Biochemist: The target is a DUF2292 domain-containing protein from Alphaproteobacteria.

Target sequence: MFIVQGKPREPEGIEKATADSREEALETASDFLNRGFPFVTVVGDGRVYTVDEFAMTVINRRKHGRSVAR

Starting nanobody, numbered sequentially like the target: EVQLVESGGGLVQPGGSLRLSCTASGMKSIIHAMGWYRQAPGNQRELAATISRAGLTLYADSVKGRFTISRDKNTVYLQMNSLKPEDTAVYYCHLLPLSRYGSLKDYWGQGTQVTVSS

Co-folded model of the target and the binder:
């Protein structure tokens, strides 16, 4: 389970969402970035990631490609 | 719609160099990572190198120190030096972007052949 956190440009609050997979967490983080949140993090694996760092974990888990059928 | 245009492959002698490029067009969302996977005959496709939007890089151990990935906006380059016969493969450009409908969707190029042979 992952927690995606975004701090809106306004000074109030932190928006949080949970995700059950790395792919879902990255989709949510991407949504926060597209909404213009200047600070987005992913919490999981016992640490806090930037979106860039977290995207690399998604790539690293895929570094031996699955089925390449189109 | 997204299109990937790859170039730079070919035939080269061992110890030689090649530079691959790939340009993504039609992309209006954030691209988290761009890079290259490769597939030799009879093998699974495997990551060679990737670079994030802030410049974090990841290389396969087999190419580290010989390949350099770089990115200029929606164009990714792979400088391949000190090429070996085991680098012979089809190299596929890869994008990891945000899907418009909330699903991540990998995009793949058509592939470019790299052959390293005496």
């Amino acid at each position: 389970m992952f927690i995606v956190q975004g701090k809106p440009r306004e000074p109030e609050g932190i928006e949080k969402a949970t995700a059950d997979s790395r792919e879902e967490a990255l989709e949510t983080a991407s949504d926060f970035l597209n909404r213009g949140f200047p600070f987005v993090t992913v919490v999981g694996d016992g640490r806090v990631y930037t979106v860039d760092e977290f995207a690399m974990t998604v790539i690293n888990r895929r570094k031996h490609g699955r089925s390449v059928a189109r | 719609e997204v299109q990937l245009v790859e170039s730079g492959g070919g035939l080269v002698q061992p110890g030689g160099s090649l530079r691959l490029s790939c340009t993504a067009s039609g992309m209006k969302s954030i691209i988290h990572a761009m890079g290259w996977y490769r597939q030799a005959p009879g093998n699974q496709r495997e990551l060679a190198a990737t670079i994030s939007r802030a410049g974090l890089t990841l290389y396969a151990d087999s190419v580290k120190g010989r390949f350099t990935i770089s990115r200029d906006k929606n164009t990714v380059y792979l400088q391949m030096n000190s090429l070996k016969p085991e680098d012979t493969a089809v190299y596929y450009c890869h994008l990891l972007p945000l899907s418009r409908y909330g699903s991540l969707k990998d995009y793949w190029g058509q592939g470019t052949q790299v052959t390293v042979s005496s």

Structural biologist: All structures and binding effects here are computed estimates, which experiments would need to confirm.

Biochemist: Do A33V, A54E and Y101G together render the nanobody less effective at binding?

Structural biologist: No, more effective, by prediction, so this mutant becomes the current lead. V33 packs against target I59 as alanine does. E54 keeps the backbone hydrogen bond to target D52, though it brings two negative charges close. Neither residue at 101 makes steady contact, and binder L96 loses its packing on I59. These contacts don't explain the gain.

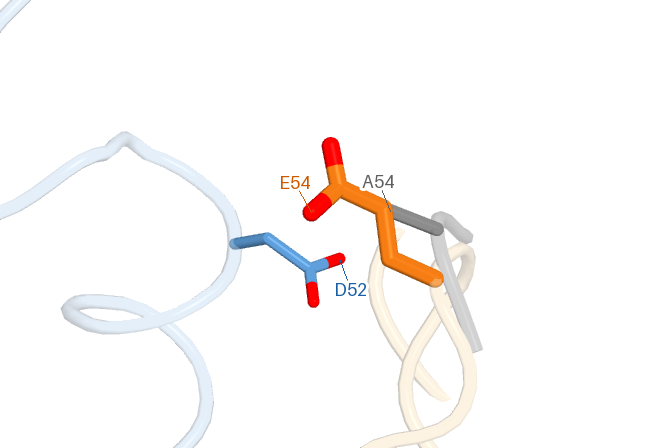
A54E beside target D52, with the old side chain gray, the new one orange and target residues blue. Each close-up shows one of several predicted models, with close polar atoms joined by dashes; some don't hold up in repeat predictions, and the text doesn't count them.

Biochemist: Is binding enhanced by adding S103K?

Structural biologist: Yes, enhanced in the model, and we carry it forward. Serine only grazes target E27, whereas the longer lysine packs against it, and binder S99 gains a backbone hydrogen bond to target S30. A positive charge plausibly suits this acidic spot, although no salt bridge appears.

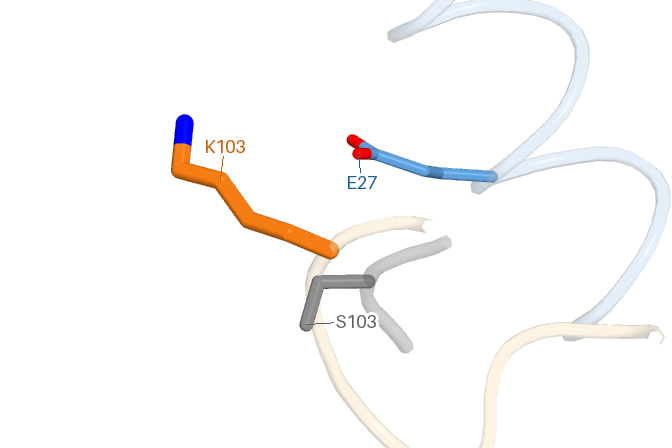
S103K with target E27.

Biochemist: Is D106E likely to be harmful?

Structural biologist: Yes, likely harmful, so D106 stays. Both acids form a salt bridge with target R62, and glutamate adds packing there. However, binder R53 loses its backbone hydrogen bond to target D52. Perhaps the extra methylene nudges the nanobody out of register.

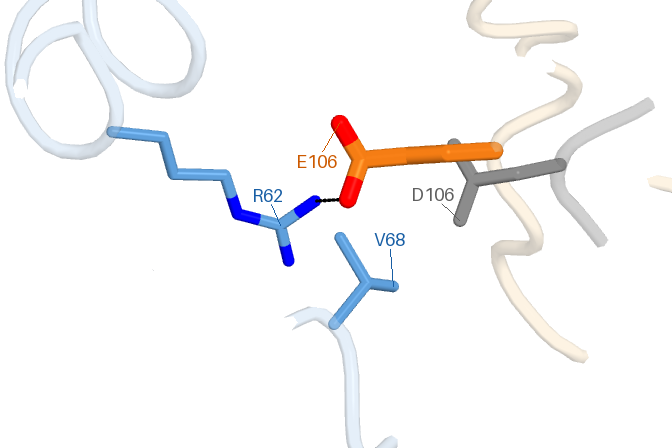
D106E with target R62 and V68.

Biochemist: Evaluate L96G, P97L, L98V and G102N together: better binder, worse, or equivalent?

Structural biologist: A better binder, as predicted, and now the current lead. G102 scarcely reaches the target, but N102 hydrogen-bonds to its S30, D31 and N34, fitting an amide's ability to both donate and accept. V98 packs on target L26, E27 and S30, where leucine meets S30 and L33. G96 and L97 merely brush target I59. The pose shifts, engaging binder I30 and I31 while H32 loses contacts, so no single replacement can claim the credit.

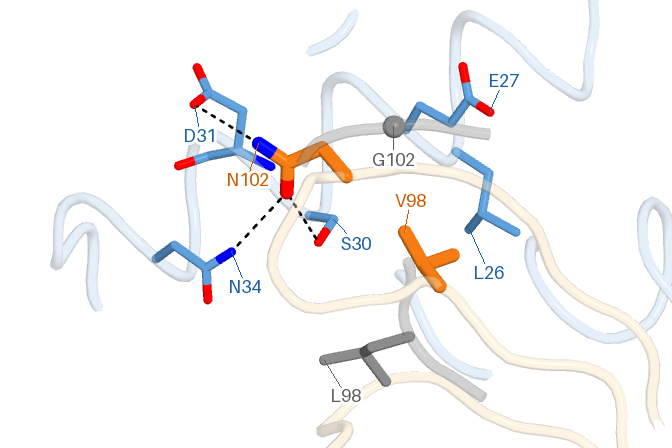
G102N and L98V with target L26, E27, S30, D31 and N34, the old binder overlaid on the new pose.

Biochemist: Do L56F, T57N and L104Y make that lead less effective?

Structural biologist: Yes, far less effective in the prediction. F56 keeps leucine's contact with target E53 but loses M56, while position 57 remains peripheral. Y104 still meets target I59 and R62, but trades E23 for L26 and V58. Binder L47 and T50 also let go of target N60. The aromatic rings may be too bulky, though the replacements aren't separated here.

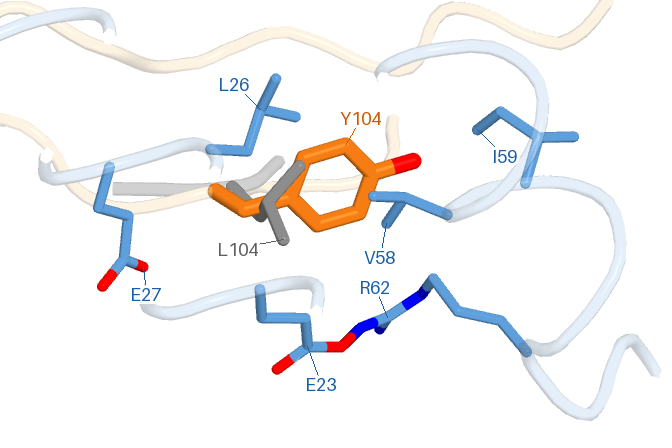
L104Y with target E23, L26, E27, V58, I59 and R62.

Biochemist: Is binding enhanced by T57N, L104A and D106I?

Structural biologist: No, it is predicted to be greatly diminished. The complex has no reliable modelled arrangement, so I can't describe new contacts. In the lead, T57 hardly touches the target, but L104 packs on its E23, I59 and R62, and D106 pairs with R62. Shrinking the leucine and removing the charge plausibly takes away two supports at once.

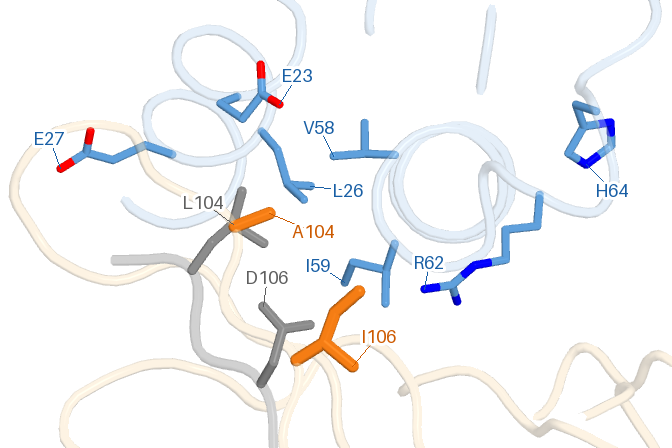
L104A and D106I with target E23, L26, E27, V58, I59, R62 and H64.

Biochemist: Is H94L likely to hurt binding?

Structural biologist: Yes, it probably does. Histidine lightly touches target I59 and H64, while leucine packs properly on I59. But the pose shifts, costing binder V33 its contact with target A55, and L47 and T50 their packing and hydrogen bond, respectively, with N60. The local gain seems not to repay those losses.

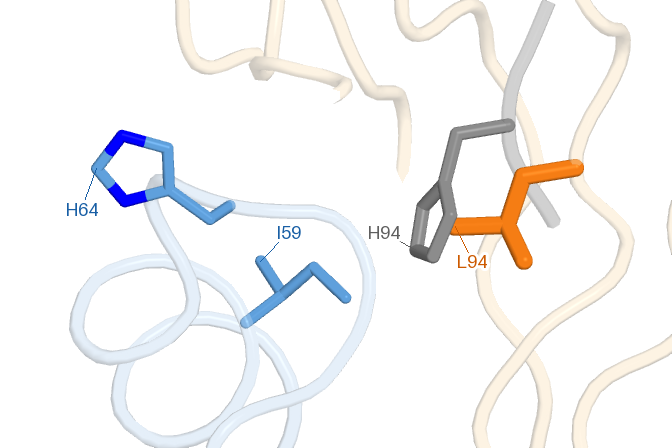
H94L with target I59 and H64.

Biochemist: How does K28S with V98L and N102G compare: better, worse, or equivalent?

Structural biologist: A far worse predicted binder. Position 28 has no steady contact either way. L98 loses valine's packing on target S30, and glycine gives up all of N102's hydrogen bonds. Binder L47 and T50 again release target N60. This suggests that V98, N102 or both matter to the lead.

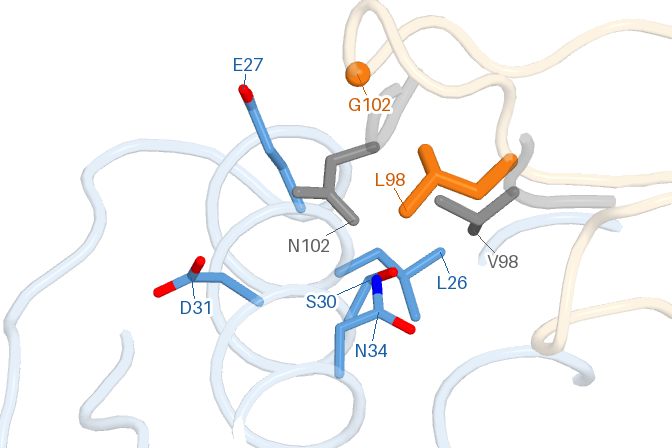
N102G and V98L with target L26, E27, S30, D31 and N34.

Biochemist: Does V98Q alone render the binder less effective?

Structural biologist: Yes, predicted binding is much weaker. Glutamine packs on the same target residues as valine, L26, E27 and S30, yet the contacts of binder L47 and T50 with target N60 disappear. I infer that a compact, nonpolar side chain seats better against this helix than a longer, polar one.

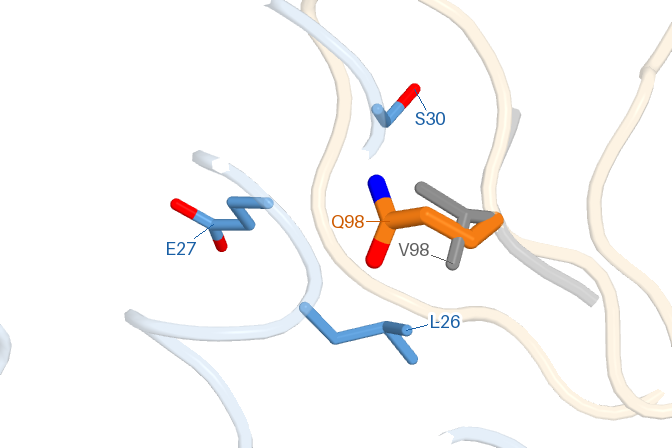
V98Q with target L26, E27 and S30.

Biochemist: Is binding enhanced by L104F?

Structural biologist: No, sharply diminished in the model. Phenylalanine keeps the packing on target E23 and the backbone hydrogen bond to E27, but exchanges I59 and R62 for L26 and V58. Binder T50 also loses its hydrogen bond to target N60. Being hydrophobic apparently isn't enough here; leucine's shape seems to matter.

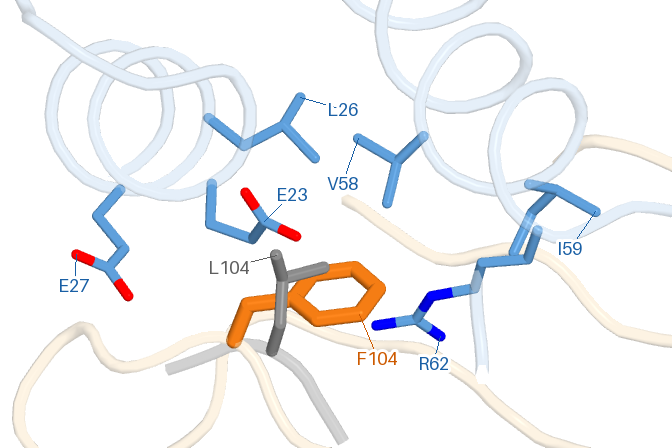
L104F with target E23, L26, E27, V58, I59 and R62.

Biochemist: Is S99P likely to be harmful?

Structural biologist: Yes, harm is expected. Serine just brushes target S30, and proline makes no steady contact. The cost appears further along the loop, where binder N102 loses its hydrogen bonds to target S30 and the D31 backbone. Proline's constrained backbone may pull the asparagine out of position.

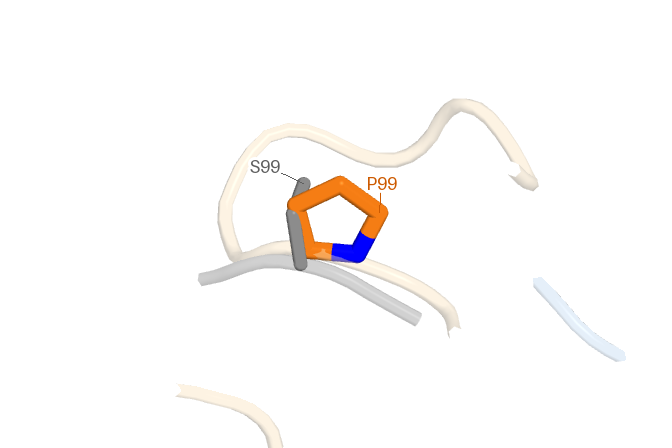
S99P, with no target residue near enough to draw.

Biochemist: Evaluate S52A, E54L, K103R and D106E as a set.

Structural biologist: A worse binder, by prediction. A52 packs on target D52 but lacks serine's hydroxyl to hydrogen-bond with it. L54 adds packing on target L33, R103 loses lysine's faint touch on E27, and E106 keeps the R62 salt bridge but not aspartate's packing on R62 and H64. The pose shifts, and binder I30 and I31 lose contacts. The blame can't be apportioned.

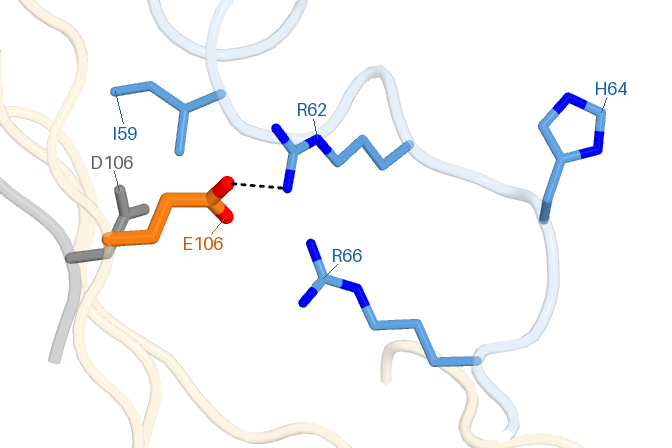
D106E with target I59, R62, H64 and R66.

Biochemist: Does T50D make the nanobody less effective?

Structural biologist: Yes, less effective in the model. Aspartate still hydrogen-bonds to target N60, but packs on M56 instead of N60. Binder L47 and L58 also lose N60, and a new salt bridge between binder D106 and target K63 doesn't compensate. Neutral threonine may sit more comfortably among those leucines than a charge does.

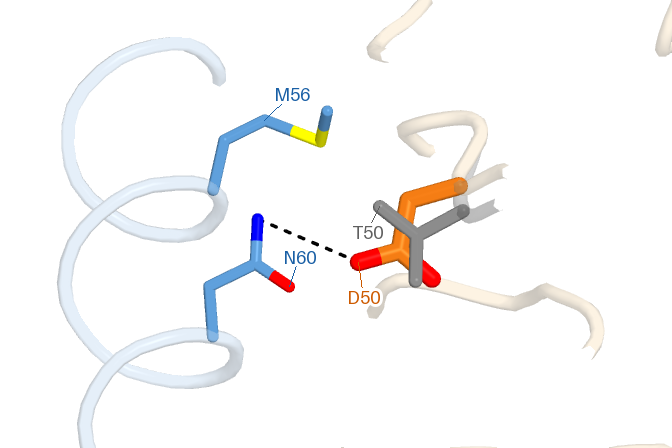
T50D with target M56 and N60.

Biochemist: Is binding enhanced by L56K, L58I and N102L?

Structural biologist: No, greatly diminished, according to the prediction. K56 retains leucine's contacts with target E53 and M56, while I58 packs on M56 rather than N60. L102 makes no steady contact, and its side chain cannot replace asparagine's hydrogen bonds to target S30, D31 and N34. That is my main suspect, though it isn't isolated.

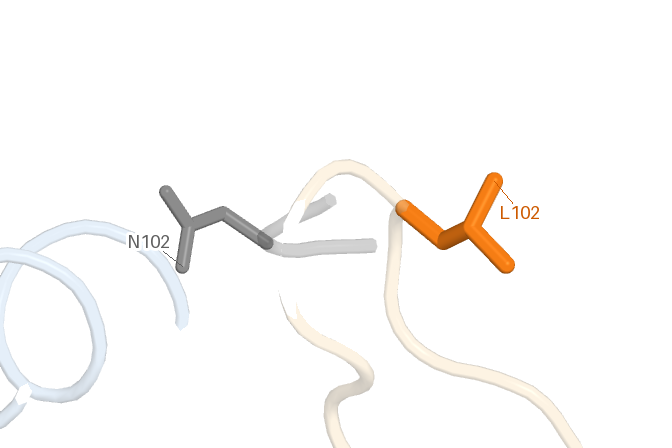
N102L with the old binder overlaid on the new pose and no target residue near enough to draw.

Biochemist: Is E54L by itself likely to be harmful?

Structural biologist: Yes, likely harmful. Leucine removes the like charge beside target D52 and preserves the packing and backbone hydrogen bond there. Yet binder L47 loses its packing on target N60, and D106 its packing on R62. The local contacts don't explain this, but relieving an apparent repulsion needn't help.

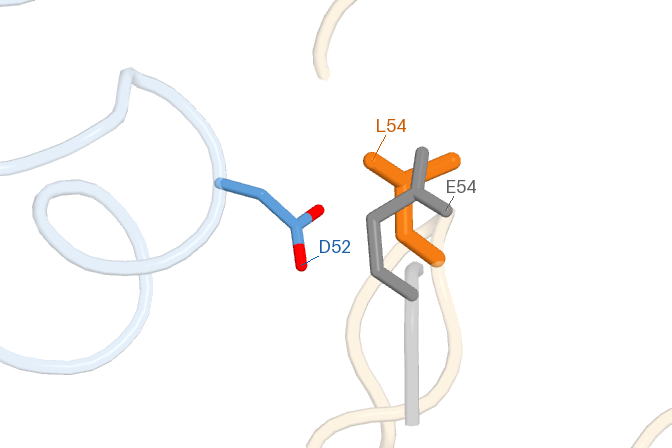
E54L with target D52.

Biochemist: And L104K: better binder, worse, or equivalent?

Structural biologist: Far worse, as modelled. Lysine packs on target I59 and hydrogen-bonds to its backbone, but gives up leucine's contacts with E23, E27 and R62. The pose shifts, and binder R53 loses its backbone hydrogen bond to target D52. A charged, flexible chain seems a poor substitute for leucine between these helices.

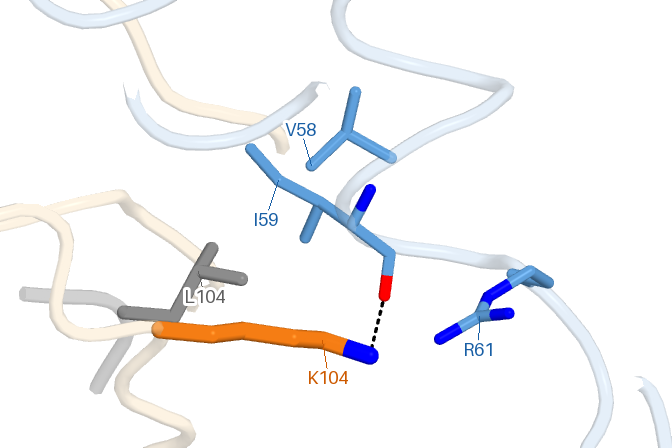
L104K with target V58, I59 and R61, the old binder overlaid on the new pose.

Biochemist: Which design is best overall?

Structural biologist: The current lead, carrying A33V, A54E, L96G, P97L, L98V, Y101G, G102N and S103K. It is predicted to bind far better than the starting nanobody, with a confidently modelled interface.

Its sequence: EVQLVESGGGLVQPGGSLRLSCTASGMKSIIHVMGWYRQAPGNQRELAATISREGLTLYADSVKGRFTISRDKNTVYLQMNSLKPEDTAVYYCHLGLVSRGNKLKDYWGQGTQVTVSS

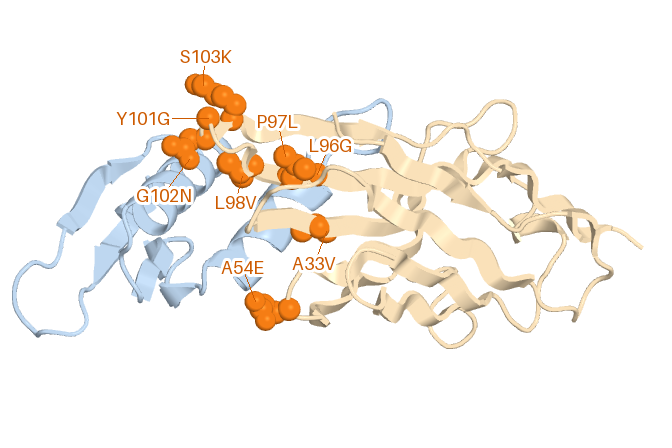
The whole final complex, target pale blue and binder pale orange, with side chains that differ from the start as orange spheres.

Biochemist: So what does this target want from a binder?

Structural biologist: The predictions favor snug aliphatic packing on two helical stretches, with precisely placed polar partners. On the first stretch, binder I30 and I31 cover target L33, compact V98 meets L26 and S30, and N102 hydrogen-bonds to S30, D31 and N34. On the second, binder V33 and L56 pack around target M56, S52 hydrogen-bonds to D52, and neutral T50, with L47 and L58, holds N60, a grip many weaker mutants loosen. Binder L104 spans both stretches, and the short acid D106 pairs with target R62.

The models disfavor aromatics or lysine at binder position 104, glutamine at 98, proline at 99, aspartate at 50, glutamate at 106 and leucine at 54 or 94. Mutants lacking N102 also fare badly, though always with other replacements present. Above all, the predictions favor preserving the fit across both helices over gaining one local contact.